The target is an AsnC/Lrp transcription regulator ligand binding domain protein from a Candidatus Lokiarchaeota archaeon: MTVKALIFCKIFHSSTKRVVEQFNQISEIRKVFSLTGDYDILCEVQVENTEMLYKVFSEKIDPIEGIAKTNTHVIMKSWEK

The starting binder is an antibody Fv: VH: QVQLQQWGAGLLKPSETLSLTCAVYGGSVSLKLWSWIRQPPGKGLEWIGEIDNSEETNYNPSLKSRVTMSVDTSKNQFSLKVSSVTAADTAVYFCARLGSHPPAMNVWGKGTTVTVSS VL: QSVLTQPPSASGTPGQRVSISCSGSSSEIRDHNVWWYQQLPGTAPKLLIFNNSLRPSGVPDRFSGSKSGTSASLAISGLRSEDEADYYCAADLISQNLYVFGTGTKVTVL

Predicted structure:
């Protein structure tokens, strides 16, 4: 897998459970976190390339009802212990 | 697949209230963000504001005191009012959907020309 | 008031490369993703670039976006007559609950 992104999500009232359940059915979404602060959910997406990233965004994530807005950052490099 | 049809009065006198309506087809007005944008003749785009189905709003600070948006879920419509208009409010007004991901204006109405006489 | 500044016009001949800048503050450009819209004469705007450099399905790869510091840029390579349009950058200032359009650039194909 060559492209990863972090998607910070603001969720409409009472929609968190439905959104998380739909995220769990999307194989490209590898991790889902509930957050404190200005965002409600963070998910990590992993795909083969940027064309697939757009397809996942537009075809799988955008249709989910209950997501108000997202803020996405493509991961350029990571450091792990 | 989502389409927007908009309408409203196109000719106003100063001090009147501009009122525009946008109908949503091929989708629900609920659980999405809806926006109004205007474009004065020969000039650029100006974001007016956004609203959701709970009628929580964010307005452009320069217009906030005169702008009201609303949602009618039973008719699947959302609306814009701008009070106390002047010639400076002459513009083409667009309704648009803000996509949740990516958060971009991905569906636009065709525009409504509003002229405020001087 | 937040404003993203673009040159008012740009021009080129068919086949040339044209670049359009979009300048803002750190709180606008550096800290947020930038979008680009194309507005053909007499029509509503159309999304051209999202998240600084990504293309929606159906947008030709001769359109490219980039961002560095407080400036973003749209480039059109292989300019064609159908590219004659107005181009707007935009930013969703999500931390401020504001959406901001750039001042717009009219591209003319000579």
């Amino acid at each position: 897998m060559t492209v990863k992104a972090l998607i910070f999500c603001k969720i409409f009232h009472s929609s968190t459970k439905r959104v998380v359940e739909q995220f769990n059915q999307i194989s490209e979404i590898r991790k889902v976190f509930s957050l404190t602060g200005d965002y409600d959910i963070l998910c990590e997406v992993q795909v083969e390339n940027t064309e697939m990233l757009y397809k996942v965004f537009s075809e799988k994530i955008d249709p989910i009802e209950g997501i108000a807005k997202t803020n996405t950052h493509v991961i350029m490099k990571s450091w792990e212990k | 697949q989502v389409q927007l049809q908009q309408w409203g009065a196109g000719l106003l006198k100063p001090s009147e209230t501009l009122s525009l309506t946008c109908a949503v087809y091929g989708g629900s007005v609920s659980l999405k963000l809806w926006s109004w944008i205007r474009q004065p003749p020969g000039k650029g785009l100006e974001w007016i504001g956004e609203i959701d189905n709970s009628e929580e709003t964010n307005y452009n600070p320069s217009l906030k005191s005169r702008v009201t948006m609303s949602v009618d879920t039973s008719k699947n419509q959302f609306s814009l009012k701008v009070s106390s208009v002047t010639a400076a409010d002459t513009a083409v007004y667009f309704c648009a959907r803000l996509g949740s991901h990516p958060p971009a204006m991905n569906v636009w109405g065709k525009g409504t020309t509003v002229t405020v006489s001087s | 008031q937040s404003v993203l500044t673009q040159p008012p016009s740009a021009s080129g001949t068919p086949g040339q490369r044209v670049s359009i800048s979009c300048s803002g503050s750190s709180s606008e450009i550096r800290d947020h993703n930038v979008w680009w819209y194309q507005q053909l004469p007499g029509t509503a705007p159309k999304l051209l670039i999202f998240n600084n450099s990504l293309r929606p399905s159906g947008v030709p790869d001769r359109f490219s976006g980039s961002k560095s510091g407080t400036s973003a840029s749209l480039a059109i390579s292989g300019l064609r007559s159908e590219d004659e349009a107005d181009y707007y950058c935009a930013a969703d200032l999500i931390s401020q609950n504001l959406y901001v359009f750039g001042t717009g650039t009219k591209v003319t194909v000579l």

The site spans a helical face bearing Tyr54, Phe57 and Asp62, a strand bearing Lys69 and Thr70, and loops bearing Phe12 and Glu65. Binder residues are marked HC (heavy chain) or LC (light chain) and numbered sequentially along each chain; unmarked residues are the target's. All structures and binding effects here are predicted, not measured. Each candidate is built on and compared with the reference, the best design so far.

Q: HC Lys32 hydrogen-bonds to the Asp62 backbone, and HC Glu50 forms a salt bridge with Lys69. Do HC Lys32 to Leu and HC Glu50 to Asp improve complementarity?

A: No, predicted binding worsens. No reliable pose emerges, so contacts cannot show which substitution is responsible.

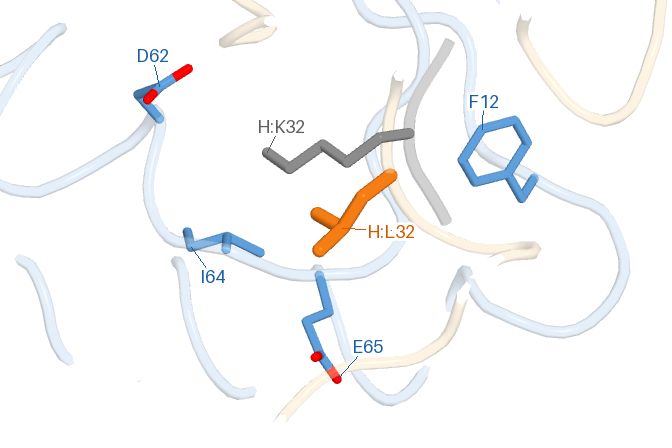
HC Lys32 to Leu near Phe12, Asp62 and Glu65, with the old side chain gray, the new one orange and target residues blue. These views use one predicted model apiece and draw its polar contacts as dashes; the text goes by what most predictions agree on, which may be fewer bonds.

Q: I need a binder at least as good as the reference. Does HC Gly99 to Asp, at a CDR-H3 position grazing Asp62, clear that bar?

A: Yes, it roughly matches it in prediction, though the reference stays. The aspartate rests against Asp62, where charge repulsion may cancel the added contact.

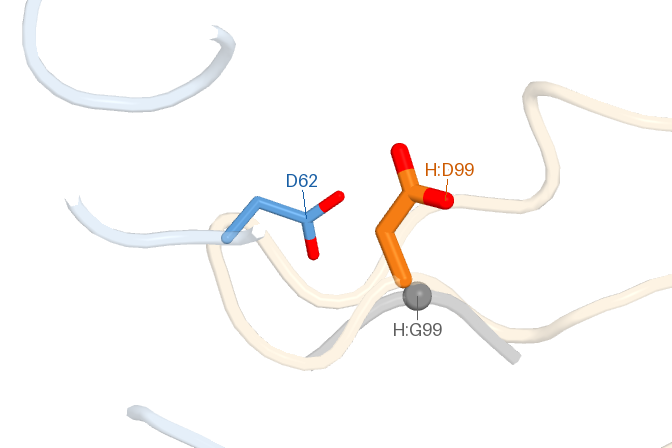
HC Gly99 to Asp beside Asp62.

Q: HC His101 contacts Ile7, Phe57, Ile61 and Thr70 and hydrogen-bonds to Asp62 and Thr70; LC Leu54 touches Thr50. Does pairing HC His101 to Gly with LC Leu54 to Phe favour or disfavour binding?

A: It favours predicted binding, and both substitutions enter the reference. The glycine backbone bonds to Thr70, while the phenylalanine reaches Val74 as well as Thr50. Less crowding in CDR-H3, broader hydrophobic packing, or both could account for the gain.

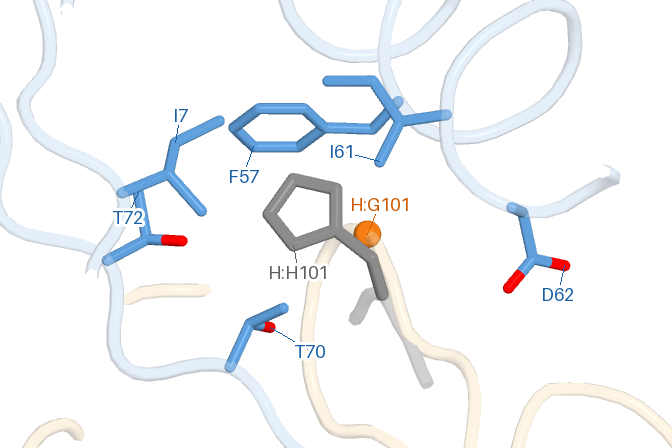
HC His101 to Gly near Phe57, Ile61 and Thr70.

Q: HC Lys32 now bonds to the backbones of Asp62 and Ile64. Does HC Lys32 to Tyr raise binding?

A: It doesn't; it lowers computed binding. Tyrosine keeps only the Asp62 bond, and HC Leu31 loses Phe12 and Gly66, suggesting that CDR-H1 shifts.

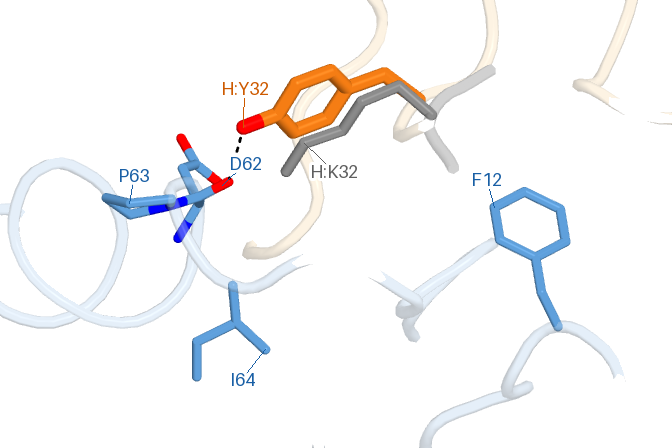
HC Lys32 to Tyr near Phe12, Asp62 and Ile64.

Q: HC Gly99 scarcely reaches Asp62. Does HC Gly99 to His improve the fit?

A: No, modelled binding worsens. Histidine bonds to the Ala68 backbone, but HC Ser100 and HC Asn106 each lose a bond to Asp62. The ring probably displaces the loop.

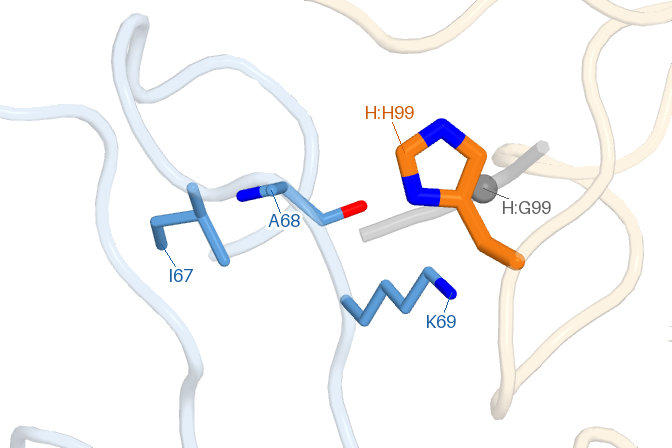
HC Gly99 to His near Ile67, Ala68 and Lys69, with the old binder laid onto the new pose.

Q: Does HC Gly99 to Arg, at the same light contact with Asp62, at least equal the reference?

A: No, it is predicted to fall far short. Without a dependable pose, one can only infer that a long, positive side chain suits this spot poorly.

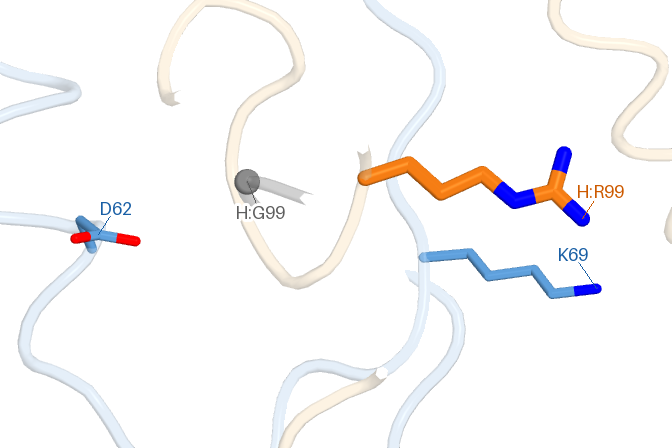
HC Gly99 to Arg near Asp62 and Lys69.

Q: HC Ser100 hydrogen-bonds to Asp62 and Thr70 and lies against Ile67. Is HC Ser100 to Arg favourable or unfavourable?

A: It disfavours predicted binding. Arginine keeps backbone bonding to Thr70 but leaves Asp62 and Ile67 for Lys69. Lost bonds and neighbouring positive charges are the likely costs.

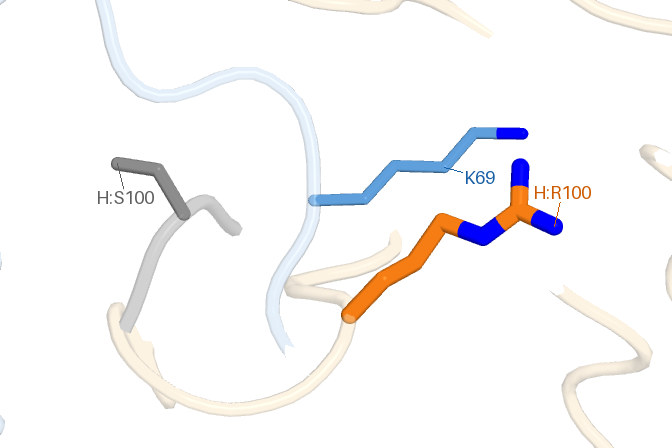
HC Ser100 to Arg beside Lys69, with the old binder laid onto the new pose.

Q: HC Leu33 touches Ala68 and Lys69, and LC Pro56 touches Tyr54. Do HC Leu33 to Ile and LC Pro56 to Ser raise binding?

A: They don't; computed binding is about flat, and neither is kept. Both new residues retain the old partners, which may explain the tolerance.

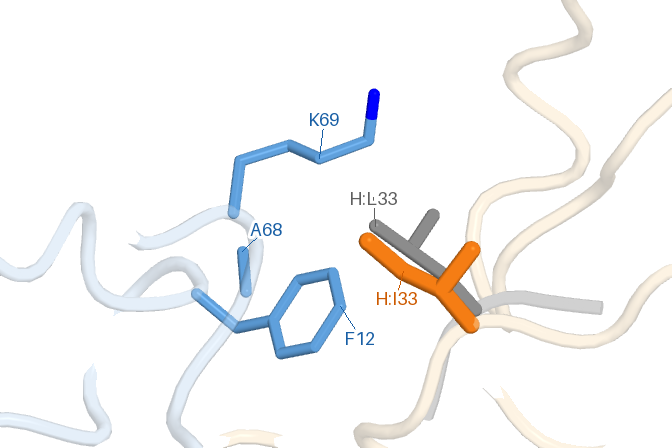
HC Leu33 to Ile near Phe12, Ala68 and Lys69.

Q: HC Pro103 only brushes Thr70. Does HC Pro103 to Ile improve complementarity?

A: No, predicted binding is essentially unchanged, so the reference stands. Isoleucine reaches Phe57, but HC Lys32 loses its bonds to Asp62 and Ile64, and HC Ser100 its backbone bond to Asp62. Gains and losses plausibly balance.

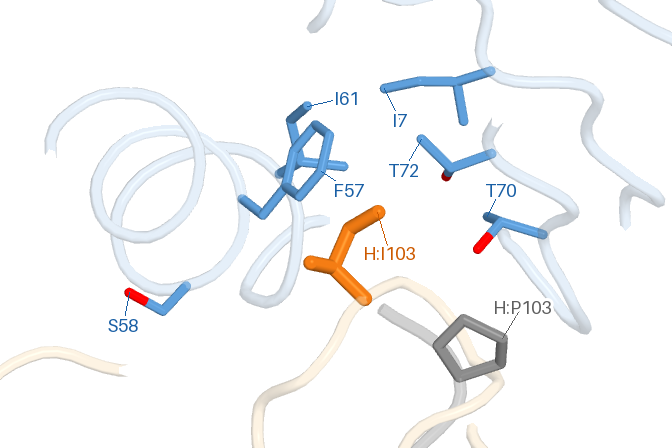
HC Pro103 to Ile near Phe57 and Thr70, with the old binder laid onto the new pose.

Q: HC Lys32 bonds to Asp62 and Ile64, while HC Pro103 skims Thr70. Is a candidate with HC Lys32 to Tyr and HC Pro103 to Asn at least as good as the reference?

A: Yes, it surpasses the reference in prediction and replaces it. Tyrosine lies against Asp62 and asparagine against Thr70, each bonding to its partner's backbone. Since the tyrosine alone does worse, the asparagine appears to make the difference, perhaps by anchoring CDR-H3 to the strand.

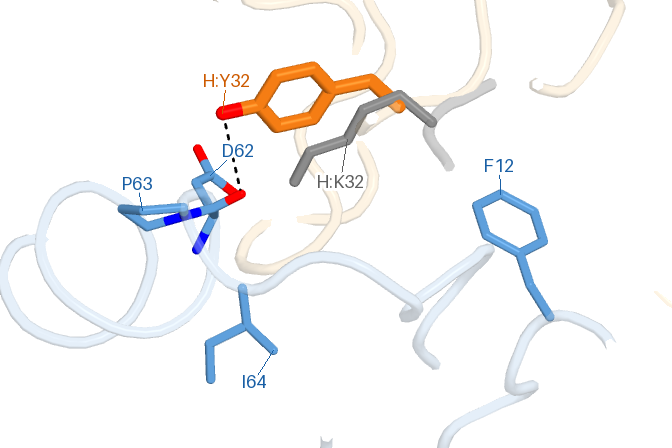
HC Lys32 to Tyr near Asp62, Pro63 and Ile64.

Q: The HC Gly101 backbone now bonds to Asp62 and Thr70. Does HC Gly101 to Phe favour or disfavour binding?

A: It strongly disfavours modelled binding. The ring meets Phe57, Thr70 and Thr72, but those bonds vanish, and HC Pro102 and LC Phe50 lose Phe57. Bulk here seems to push neighbours aside.

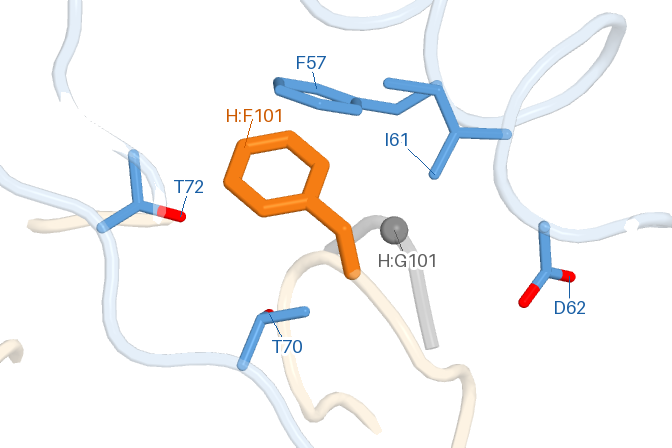
HC Gly101 to Phe near Phe57, Asp62 and Thr70.

Q: LC Asn51 hardly contacts Phe57 and Thr72, and LC Pro56 rests on Tyr54. Do LC Asn51 to Thr and LC Pro56 to Gln raise binding?

A: They don't; they lower predicted binding. Threonine meets Thr72, glutamine trades Tyr54 for a bond to Ser58, and HC Pro102 loses Phe57. Disturbed packing on these aromatics may be the cause, though neither substitution is isolated.

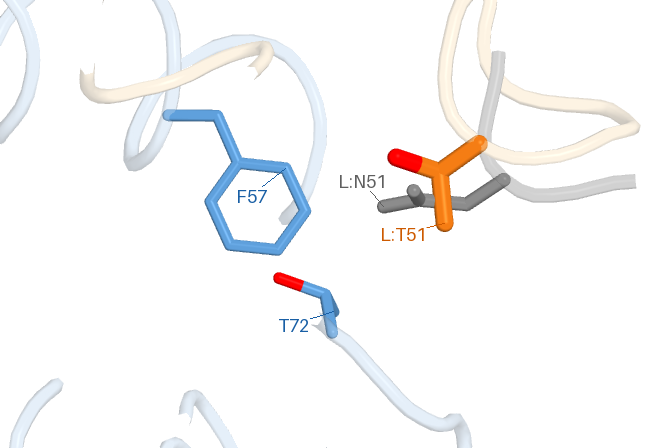
LC Asn51 to Thr near Phe57 and Thr72.

Q: HC Tyr32 touches and bonds to Asp62; HC Gly101 bonds to Asp62 and Thr70. Do HC Tyr32 to Lys and HC Gly101 to Phe improve the fit?

A: No, computed binding worsens greatly. Lysine merely grazes Phe12. Phenylalanine contacts Phe57 and keeps the Asp62 bond, but HC Pro102 loses Phe57 and HC Asn103 loses Thr70. Given its effect alone, the phenylalanine is probably the main cause.

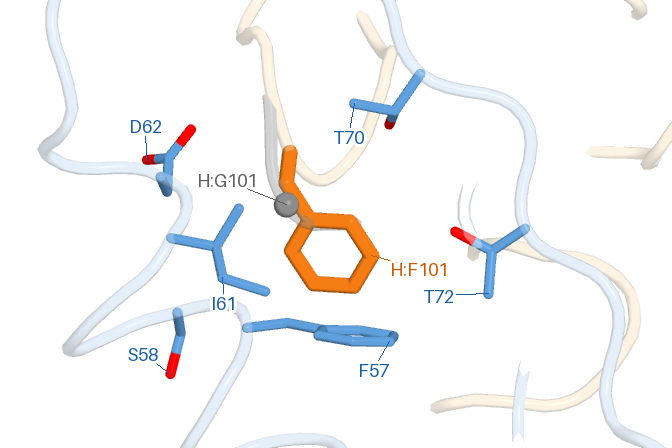
HC Gly101 to Phe near Phe57, Ser58, Asp62 and Thr70.

Q: HC Glu50 forms a salt bridge with Lys69. With the reference as the bar, does HC Glu50 to Trp clear it?

A: Yes, it is predicted to surpass it and is carried forward. Tryptophan lies against Lys69. An aromatic face can suit lysine's long chain and charge, and may be cheaper to bury than a carboxylate.

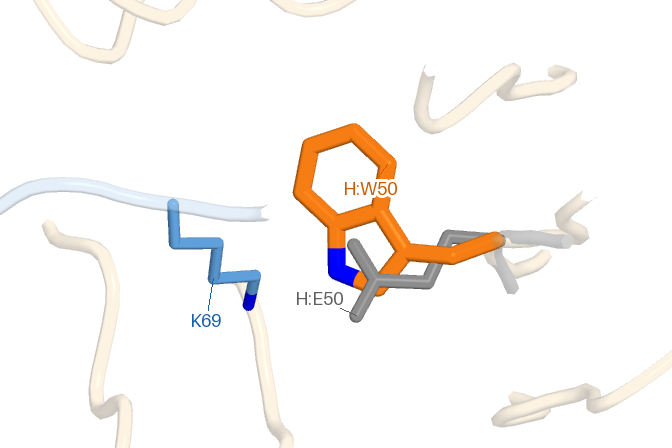
HC Glu50 to Trp beside Lys69.

Q: HC Pro102 sits against Tyr54 and Phe57. Does HC Pro102 to Leu work for or against binding?

A: It favours predicted binding and joins the reference. Leucine keeps both aromatics, adds Ser58 and bonds to Asp62 through its backbone, which now has the NH that proline lacks. These gains apparently outweigh lost bonds from HC Tyr32 to Asp62 and HC Gly101 to Thr70.

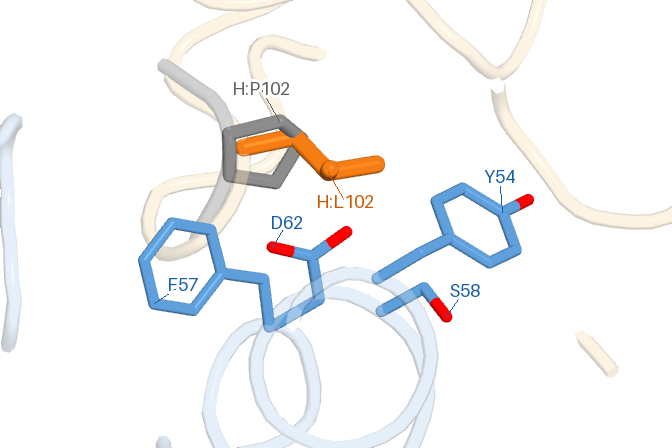
HC Pro102 to Leu near Tyr54, Phe57, Ser58 and Asp62.

Q: HC Leu33 contacts Phe12, Ala68 and Lys69; HC Asn103 touches Thr70 and bonds to its backbone. Do HC Leu33 to Tyr and HC Asn103 to Ser raise binding?

A: They don't; they sharply lower computed binding. Tyrosine loses Phe12, and serine bonds to Thr70 without packing against it. Either loss may matter, but the contacts hardly explain so large a drop.

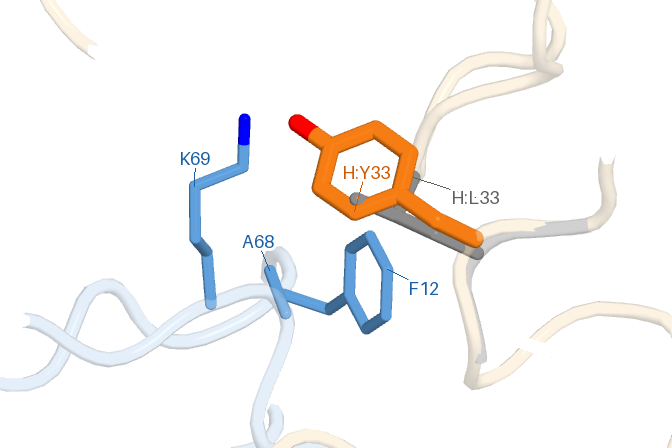
HC Leu33 to Tyr near Phe12, Ala68 and Lys69.

Q: HC Leu102 and LC Phe50 both cover Tyr54 and Phe57, and the leucine also engages Ser58 and Asp62. Do HC Leu102 to Arg and LC Phe50 to Met improve complementarity?

A: No, predicted binding becomes far worse, with no trustworthy pose. Adding charge and removing a ring may both suit this aromatic patch poorly.

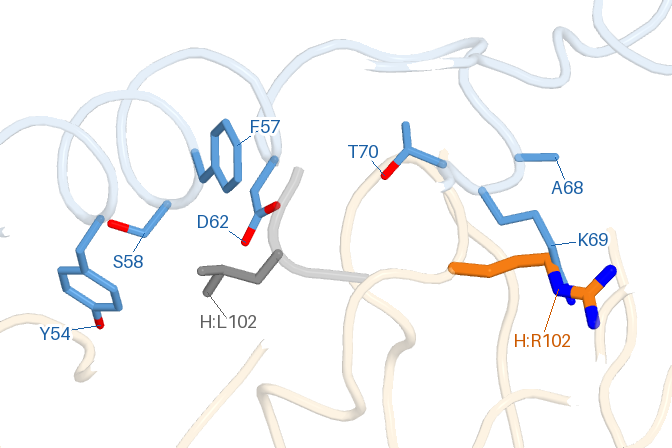
HC Leu102 to Arg near Tyr54, Phe57 and Asp62, with the candidate laid onto the earlier design's pose.

The best design combines HC Lys32 to Tyr, HC Glu50 to Trp, HC His101 to Gly, HC Pro102 to Leu, HC Pro103 to Asn and LC Leu54 to Phe. It has a confidently modelled interface and is predicted to bind far better than the start.

Its sequence is: VH: QVQLQQWGAGLLKPSETLSLTCAVYGGSVSLYLWSWIRQPPGKGLEWIGWIDNSEETNYNPSLKSRVTMSVDTSKNQFSLKVSSVTAADTAVYFCARLGSGLNAMNVWGKGTTVTVSS VL: QSVLTQPPSASGTPGQRVSISCSGSSSEIRDHNVWWYQQLPGTAPKLLIFNNSFRPSGVPDRFSGSKSGTSASLAISGLRSEDEADYYCAADLISQNLYVFGTGTKVTVL

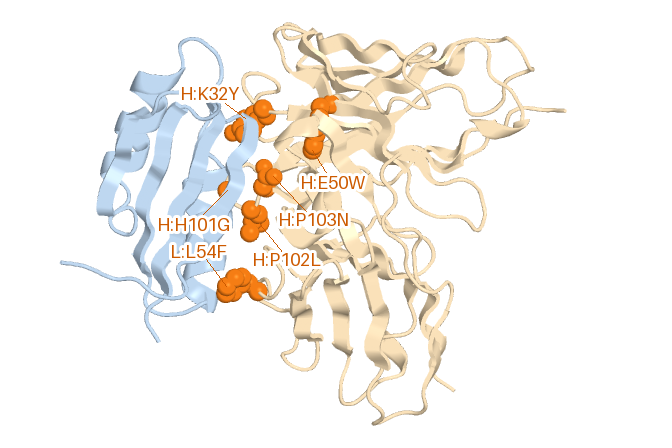
The final complex, with the target pale blue, the binder pale orange and substituted side chains as orange spheres.

The predictions favour a CDR-H3 that links Asp62 to Thr70, largely through backbone hydrogen bonds, with small residues at HC 99 to 101 and asparagine at HC 103. Tyrosine at HC 32 is supported only alongside that asparagine. They also favour hydrophobic cover for the helix: HC Leu102 and LC Phe50 on Tyr54 and Phe57, and LC Phe54 on Thr50, Leu53 and nearby Val74. HC Leu31 and HC Leu33 supply aliphatic contact with Phe12. Lys69 keeps a salt bridge to LC Asp92, while tryptophan is preferred to glutamate at HC 50.

They argue against histidine or arginine at HC 99, arginine at HC 100 and phenylalanine at HC 101, and against pairs of substitutions that give up packing on the target's aromatic residues.